Engineer: The target is the head-tail adaptor of bacteriophage SPP1, in a version from an uncultured Caudovirales phage, and the binder is a nanobody.

Target sequence: MRPVSIGVEPTAATLTTVYTVPTGYYAKMNLMYIHNAGSGSKYITVQWIDTSASATHDILNQYSMNAKTYLQFNGGAYIVLEEGDQIKIETESGSVFTFLATFEETGLTRQ

Starting nanobody: DVQLVESGGGLVQPGGSLRLSCAASESIAGIDMLAWYRQGPGEQRELVAVIFRRGNTVYADSVKGRFTISRDNAKNMVYLLMSNLRPEDTAVYYCNRNSREPWGQGTQVTVSS

Predicted structure:
Amino acid sequence: MRPVSIGVEPTAATLTTVYTVPTGYYAKMNLMYIHNAGSGSKYITVQWIDTSASATHDILNQYSMNAKTYLQFNGGAYIVLEEGDQIKIETESGSVFTFLATFEETGLTRQ
Amino acid sequence: DVQLVESGGGLVQPGGSLRLSCAASESIAGIDMLAWYRQGPGEQRELVAVIFRRGNTVYADSVKGRFTISRDNAKNMVYLLMSNLRPEDTAVYYCNRNSREPWGQGTQVTVSS
């Protein structure tokens, strides 16, 4: 098991892949921190791309955040991501956000 | 590739303070996220503190209020000011831009009476 942290200041209005579970692993996402660093209310979309199910799940769908506020998810629940699954984000045009997520990657091994 | 070299660790008594430094081989001005991590004996590496390019910070609950991360883009340095240290803060501390290989050698902090 190895911990991974991904932090990004995304380009606004651009669907951006921030994390892809590497080949040979599954991952648990155990922290998500989102900060609207801008001067006005702006929205963010966070998606889990479930590659094996060919499905997209909105963790947040155009969720509006007031200027200078943050959200943090670090409770006892976590999202399990399978090999090749992705986390993508898209922020509103003109927005300034910071995004942090952490994962615990576990190897898929057979003996 | 940006290389990050940690320094400033040492032996300190409980309640003491240390300032860790992270020297970058290239400019850090364009790097979105820089962070400190630590790994205690028999434990997994954990995220301790994050600083974004815009200056906002995130801290692990266990260090909030005691540790301060900062970055000096002009000097290509990242710092971790640790105050009111506790024995459970004993670990090898690492600096990284994300949790990506390779990791540096780290700097040992030992808090012991």

Where does the nanobody sit?

Analyst: On a surface made mostly of strands, including target residues 3–8, Y33, H35 and 96–100, with E9 in a loop. Numbering is sequential along each chain, with no antibody scheme. All structures and binding effects here are computed, and none is measured.

The binder's CDR2 covers the target's hydrophobic L100 and its neighbours. Binder residues in CDR1 and CDR2 surround target E9, while CDR3 hydrogen-bonds to the backbone at target S5 and G7.

Engineer: Each candidate mutates the binder's parent sequence, the best so far. Is F52A+R54L a gain or a loss?

Analyst: Seemingly a large loss, with no reliable pose predicted. Binder F52 lies across target G7, T98, F99 and L100, and binder R54 reaches target E9 and V96. The pair removes both a broad ring and a positive charge near an acid, so either could be responsible.

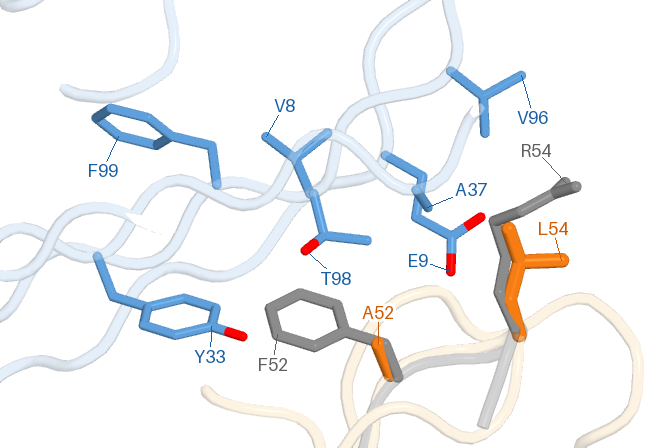
F52A+R54L overlaid on the parent pose near target E9, V96, T98 and F99, with old side chains gray, new ones orange and target residues blue. Here and below, any dashes link polar atoms that lie close in one sampled model; the text follows the consensus of the predictions, so the two can differ.

Engineer: Can D32N+N56S be regarded as beneficial?

Analyst: No, it is predicted to be strongly detrimental, and placement becomes uncertain. Neutralizing binder D32 should ease repulsion from target E9. However, binder N56 hydrogen-bonds to target H35 and T98, and serine may be too short to bridge them.

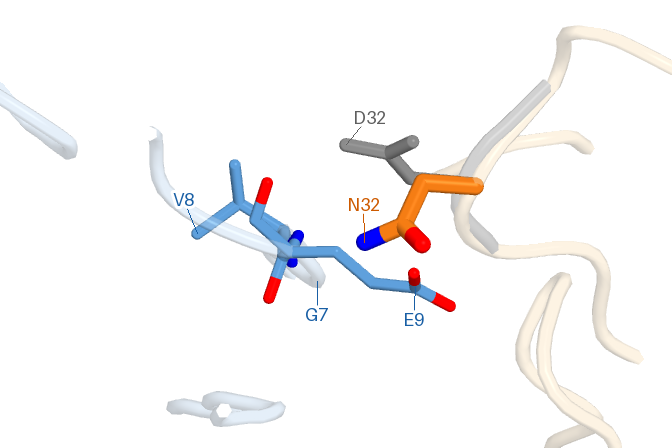
D32N overlaid on the parent pose beside target G7, V8 and E9.

Engineer: Does F52L+R54M make it bind better?

Analyst: No, modelled binding is far worse, without a dependable pose. These side chains retain hydrophobic bulk, but neither supplies the flat ring over target G7 or the charge near target E9. Bulk alone appears insufficient.

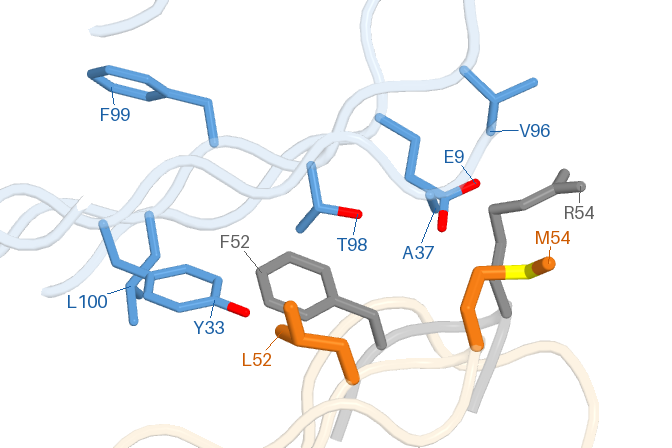
F52L+R54M near target E9, V96, T98, F99 and L100.

Engineer: How do you read V50A+V58A?

Analyst: As a wash in the predictions, so the parent stays. Both binder valines touch target L100; A50 only grazes it, and A58 keeps just target Y33. Binder Y37 also leaves target S5. New hydrogen bonds, from the binder's T57 backbone to target Y33 and from binder D61 to target N74, may compensate.

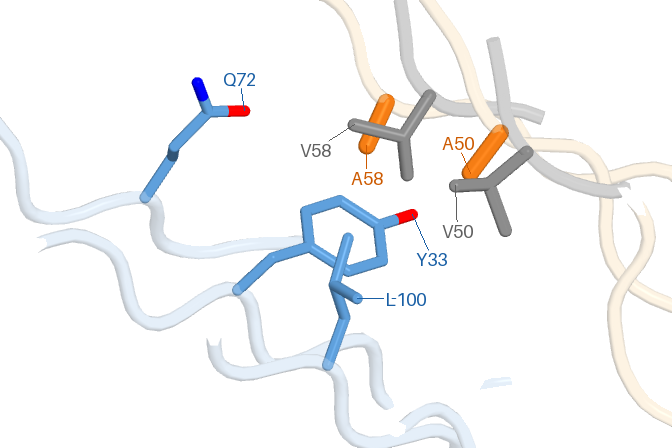
V50A+V58A beside target Y33, Q72 and L100.

Engineer: Is V50L+V58M beneficial?

Analyst: No, it is computed to be very detrimental, with no settled pose. Both side chains grow where the valines already meet target L100. Crowding is plausible, though it could depend on shape or on just one position.

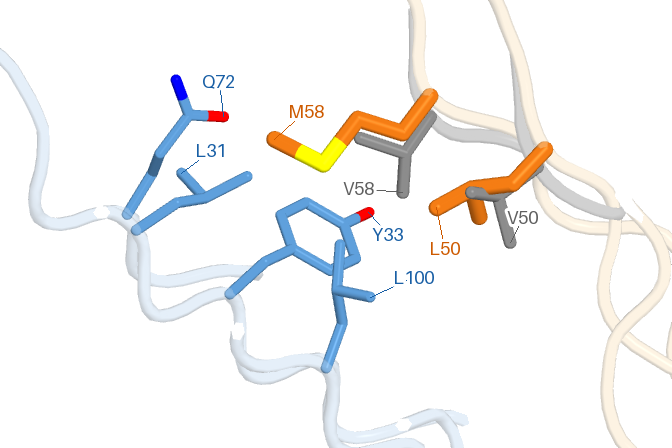
V50L+V58M beside target L31, Y33, Q72 and L100.

Engineer: Does binding improve with F52Y+S99T?

Analyst: No, predicted binding is worse and the pose is unresolved. Tyrosine adds a hydroxyl to the ring lying against target T98 and F99. Threonine adds a branch where binder S99 pairs with the backbone of target S5. Either could disturb a close fit.

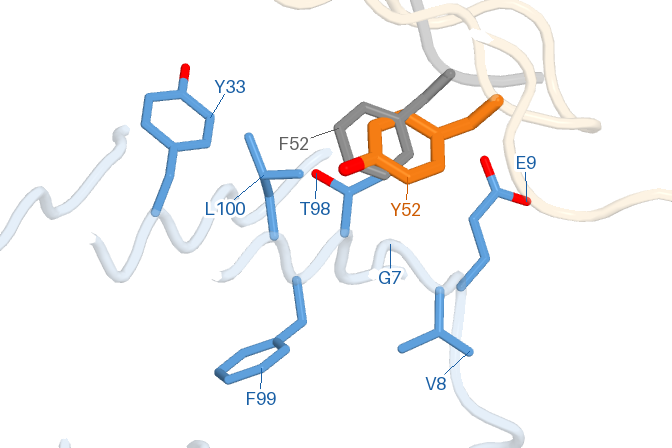
F52Y near target G7, T98, F99 and L100.

Engineer: Gain or loss for F52M+S99D?

Analyst: A predicted loss, again without a trustworthy pose. Methionine gives up the ring over target G7. Aspartate cannot normally donate a side-chain hydrogen bond as serine can, which may matter beside the backbone of target S5.

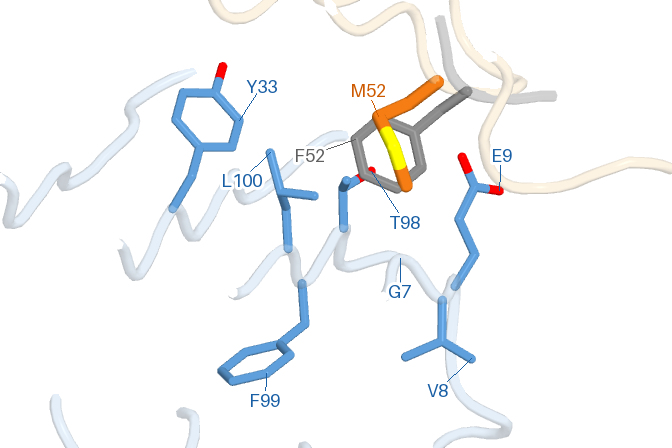
F52M near target G7, T98, F99 and L100.

Engineer: Would V50N+R54P help engagement?

Analyst: No, it is expected to hurt badly, and no clear pose emerges. Asparagine puts a polar amide against target L100. Proline lacks both arginine's charge and the backbone NH that could bond to target E9.

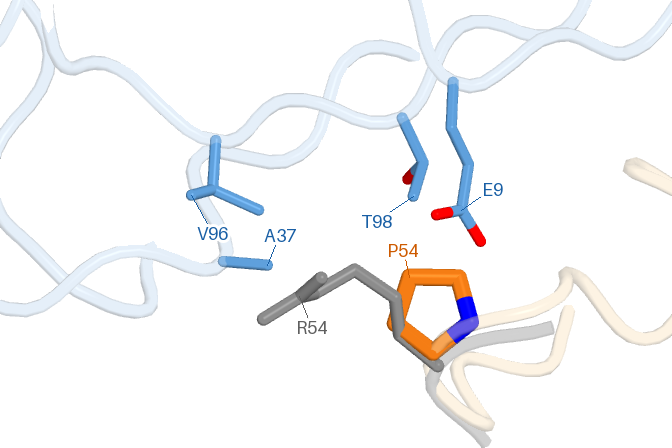
R54P overlaid on the parent pose near target E9, V96 and T98.

Engineer: Does R53Y+N56H bind better?

Analyst: No, modelled binding stays about the same, and the parent is kept. Binder Y53 loses the salt bridge and backbone hydrogen bond to target E9. Binder H56 bonds to target Y33 in place of H35 and T98, while resting against Y33 and H35. Binder F52 trades target F99 and L100 for E9. These changes may cancel.

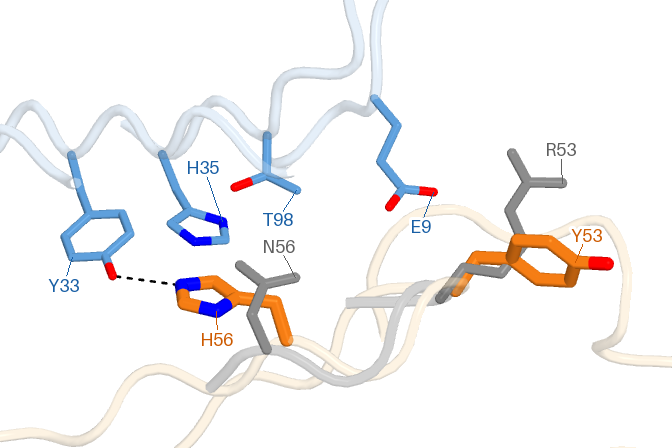
R53Y+N56H among target E9, Y33, H35 and T98.

Engineer: What is your verdict on R53A+V58Y?

Analyst: A predicted gain, and it becomes the parent sequence. Binder Y58 keeps target Y33 and L100 and extends to L31, plausibly covering more hydrophobic surface, although binder F52 leaves L100. Binder A53 gives up the salt bridge but retains the backbone hydrogen bond to target E9, so that bridge appears dispensable here.

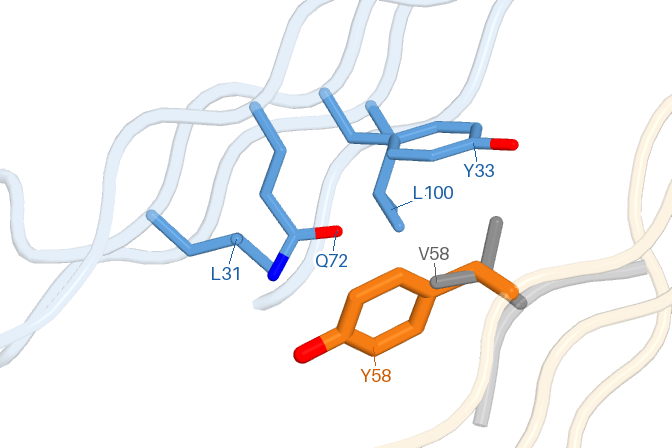
V58Y beside target L31, Y33, Q72 and L100.

Engineer: Can D32H+N56H be considered beneficial?

Analyst: Yes, the predictions favor it, and both mutations join the parent. Binder H32 hydrogen-bonds to target E9 without aspartate's repelling charge. Binder H56 exchanges a bond to target T98 for bonds to Y33 and H35, and binder R54 gains one to the backbone of target F97. Histidine's polar ring seems to suit both sites, but their contributions cannot be separated.

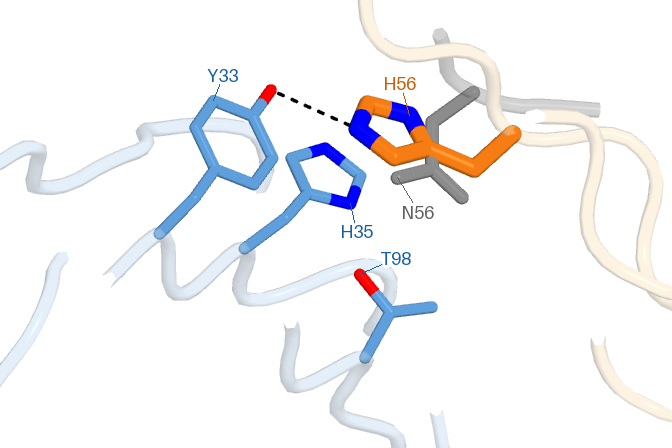
N56H beside target Y33, H35 and T98.

Engineer: Does Y58F+S99Y improve binding?

Analyst: No, computed binding is much worse, with no credible pose. Binder position 58 keeps the ring that meets target L31, Y33 and L100 but loses its hydroxyl. Position 99 puts a bulky ring where serine bonds to target S5, possibly obstructing the backbone's approach.

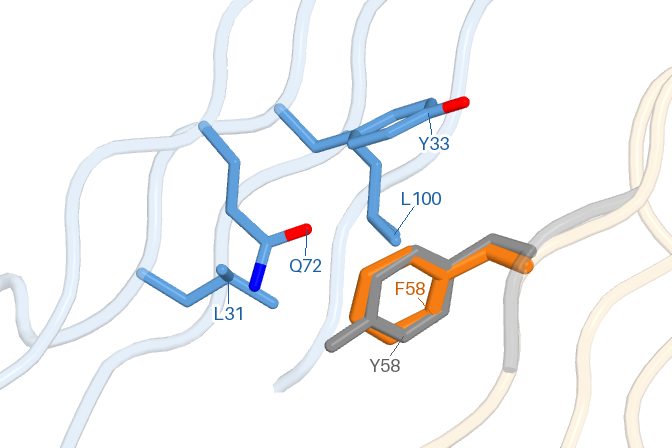
Y58F beside target L31, Y33, Q72 and L100.

Engineer: Is M33T+F52L a gain or a loss?

Analyst: Apparently a large loss, and the predicted placement is unreliable. Binder M33 touches target I6, G7 and L100, and binder F52 now covers target G7, E9 and T98. Glycine leaves a flat surface that these shorter, branched replacements may cover poorly.

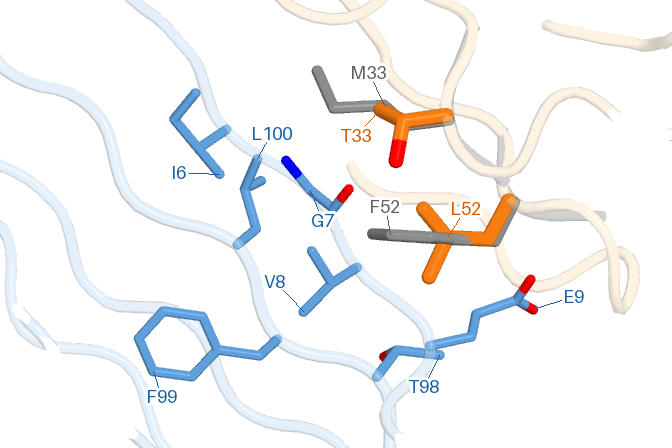
M33T+F52L overlaid on the parent pose near target I6, G7, T98 and L100.

Engineer: Is H32N+Y58V good for engagement?

Analyst: No, it is modelled as highly detrimental, leaving the pose in doubt. It replaces the histidine that bonds to target E9 and restores the valine that fell short of target L31. Valine supported a pose in the starting design, so asparagine or the combination may be the problem.

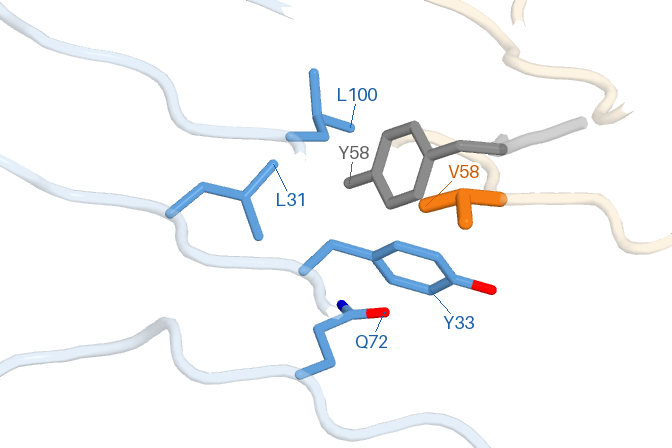
Y58V beside target L31, Y33, Q72 and L100.

Engineer: Does M33S+A53K make it bind better?

Analyst: Yes, predicted binding goes up, and this is the new parent. Binder S33 keeps only target G7, dropping I6 and L100, while binder L47 gains contact with target S5. Binder K53 preserves the backbone bond to target E9, without a salt bridge. Hydrogen bonds from binder R54 to target F97 and from S99 to the target's S5 side chain disappear. The contacts do not readily explain the gain, though positive charge near E9 may help.

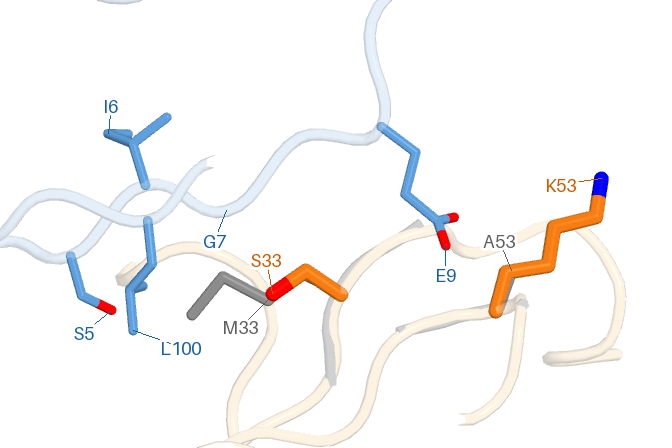
M33S+A53K near target S5, I6, G7, E9 and L100.

Engineer: How does Y58F+N98L fare?

Analyst: It looks like a large loss, with no firm pose predicted. Binder N98 touches target I6 and bonds to the backbone of G7, which leucine's side chain cannot do. Both Y58F candidates fare badly, but each carries a CDR3 mutation, so the hydroxyl's role remains uncertain.

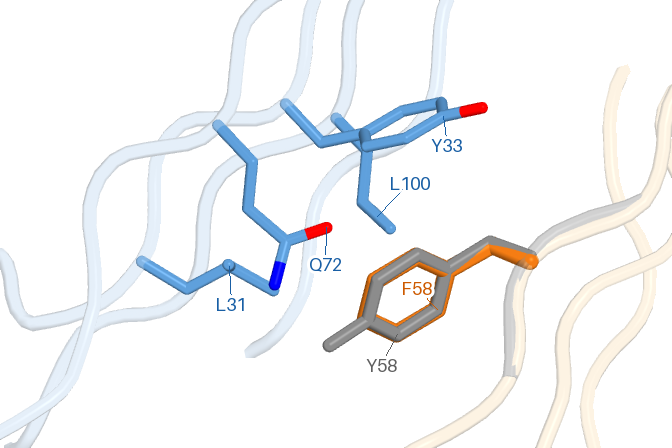
Y58F overlaid on the parent pose beside target L31, Y33 and L100.

Engineer: Can H56S+S99T be regarded as beneficial?

Analyst: No, it is predicted to be severely detrimental. Binder S56 still bonds to target H35 but loses Y33 and the ring's packing. Binder T99 keeps target V4 and S5 and adds a bond to the backbone of P3. Binder R100 gains a salt bridge to target E105, while L47 leaves target S5. The added polar contacts seemingly cannot offset the lost packing.

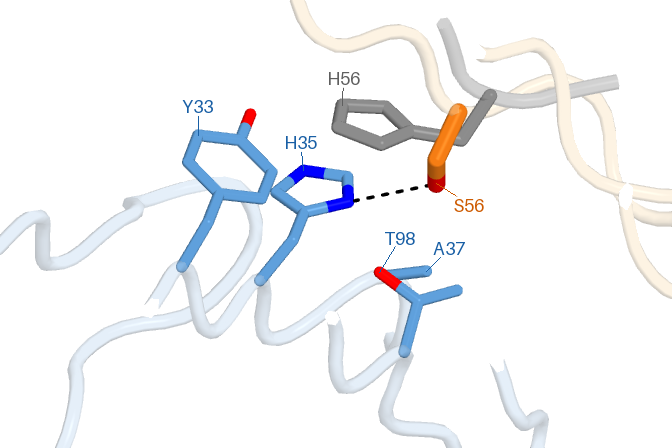
H56S beside target Y33, H35, A37 and T98.

Engineer: Does binding go up with S33L+T57V?

Analyst: No, computed binding falls sharply. Binder L33 still meets only target G7, and V57, like threonine, just brushes target Y33. Elsewhere, binder Y37 loses a hydrogen bond to target S5, L47 leaves S5, and K53 loses its bond to target E9. Binder R100 reaches target V4 and E105 but also nears the like-charged R2. This suggests an unfavorable shift of the interface.

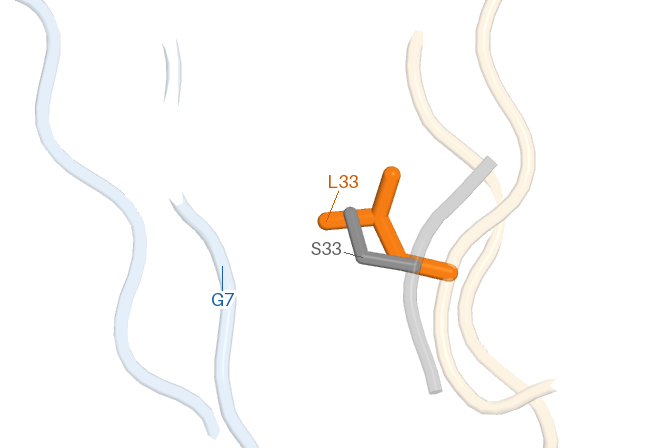
S33L beside target G7.

Engineer: Gain or loss for H56L+T57S?

Analyst: A large loss in the predictions. Binder L56 touches target H35 and T98 but cannot make histidine's hydrogen bonds to Y33 and H35. Binder S57 remains marginal to target Y33, so position 56 is the likelier cause.

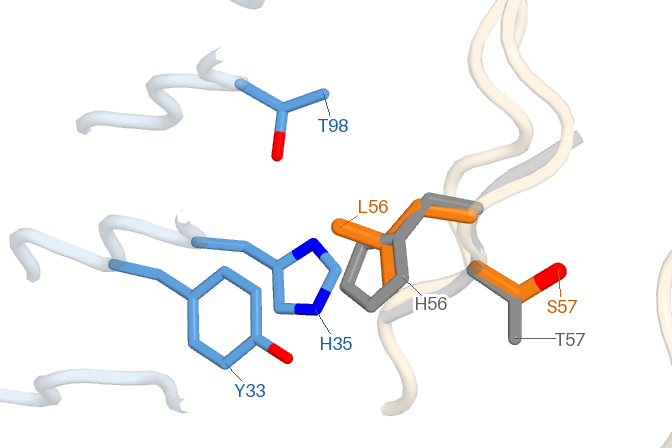
H56L+T57S beside target Y33, H35 and T98.

Engineer: Which design is best overall?

Analyst: The one carrying D32H+M33S+R53K+N56H+V58Y relative to the start. It is predicted to bind far better, with a confidently modelled interface.

Final nanobody: DVQLVESGGGLVQPGGSLRLSCAASESIAGIHSLAWYRQGPGEQRELVAVIFKRGHTYYADSVKGRFTISRDNAKNMVYLLMSNLRPEDTAVYYCNRNSREPWGQGTQVTVSS

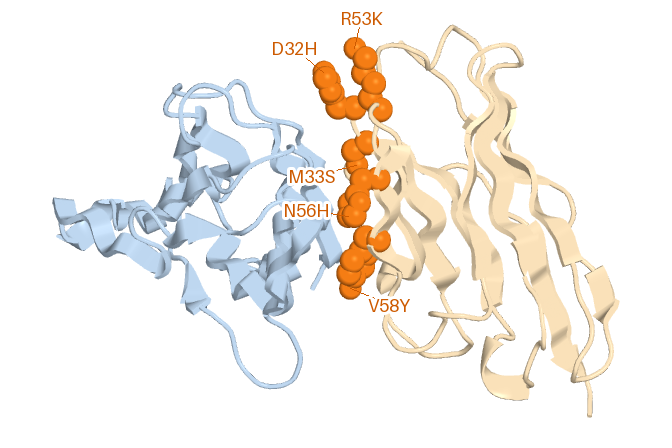
The whole final complex, with the target pale blue, the binder pale orange and side chains that differ from the start as orange spheres.

Engineer: What does this target want from a binder?

Analyst: Mutations came in pairs, so individual preferences are inferences. The predictions favor rings across the strand surface: binder F52 over target G7 and T98, Y58 over target L31, Y33 and L100, and H56 combining packing with hydrogen bonds to target Y33 and H35.

Around target E9, they favor histidine at binder position 32, arginine at 54 and backbone hydrogen bonds from 53 and 54. Position 53 accommodates alanine or lysine and need not form a salt bridge.

Along target V4 to G7, they favor small polar binder residues, namely S33, N98 and S99, supported by Y37 and L47 at target S5. Binder position 50 suits a small hydrophobic side chain against target L100.

They argue against replacing binder F52, R54, N98 or S99, and against asparagine at 32, threonine or leucine at 33, leucine or asparagine at 50, serine or leucine at 56, and methionine or phenylalanine at 58.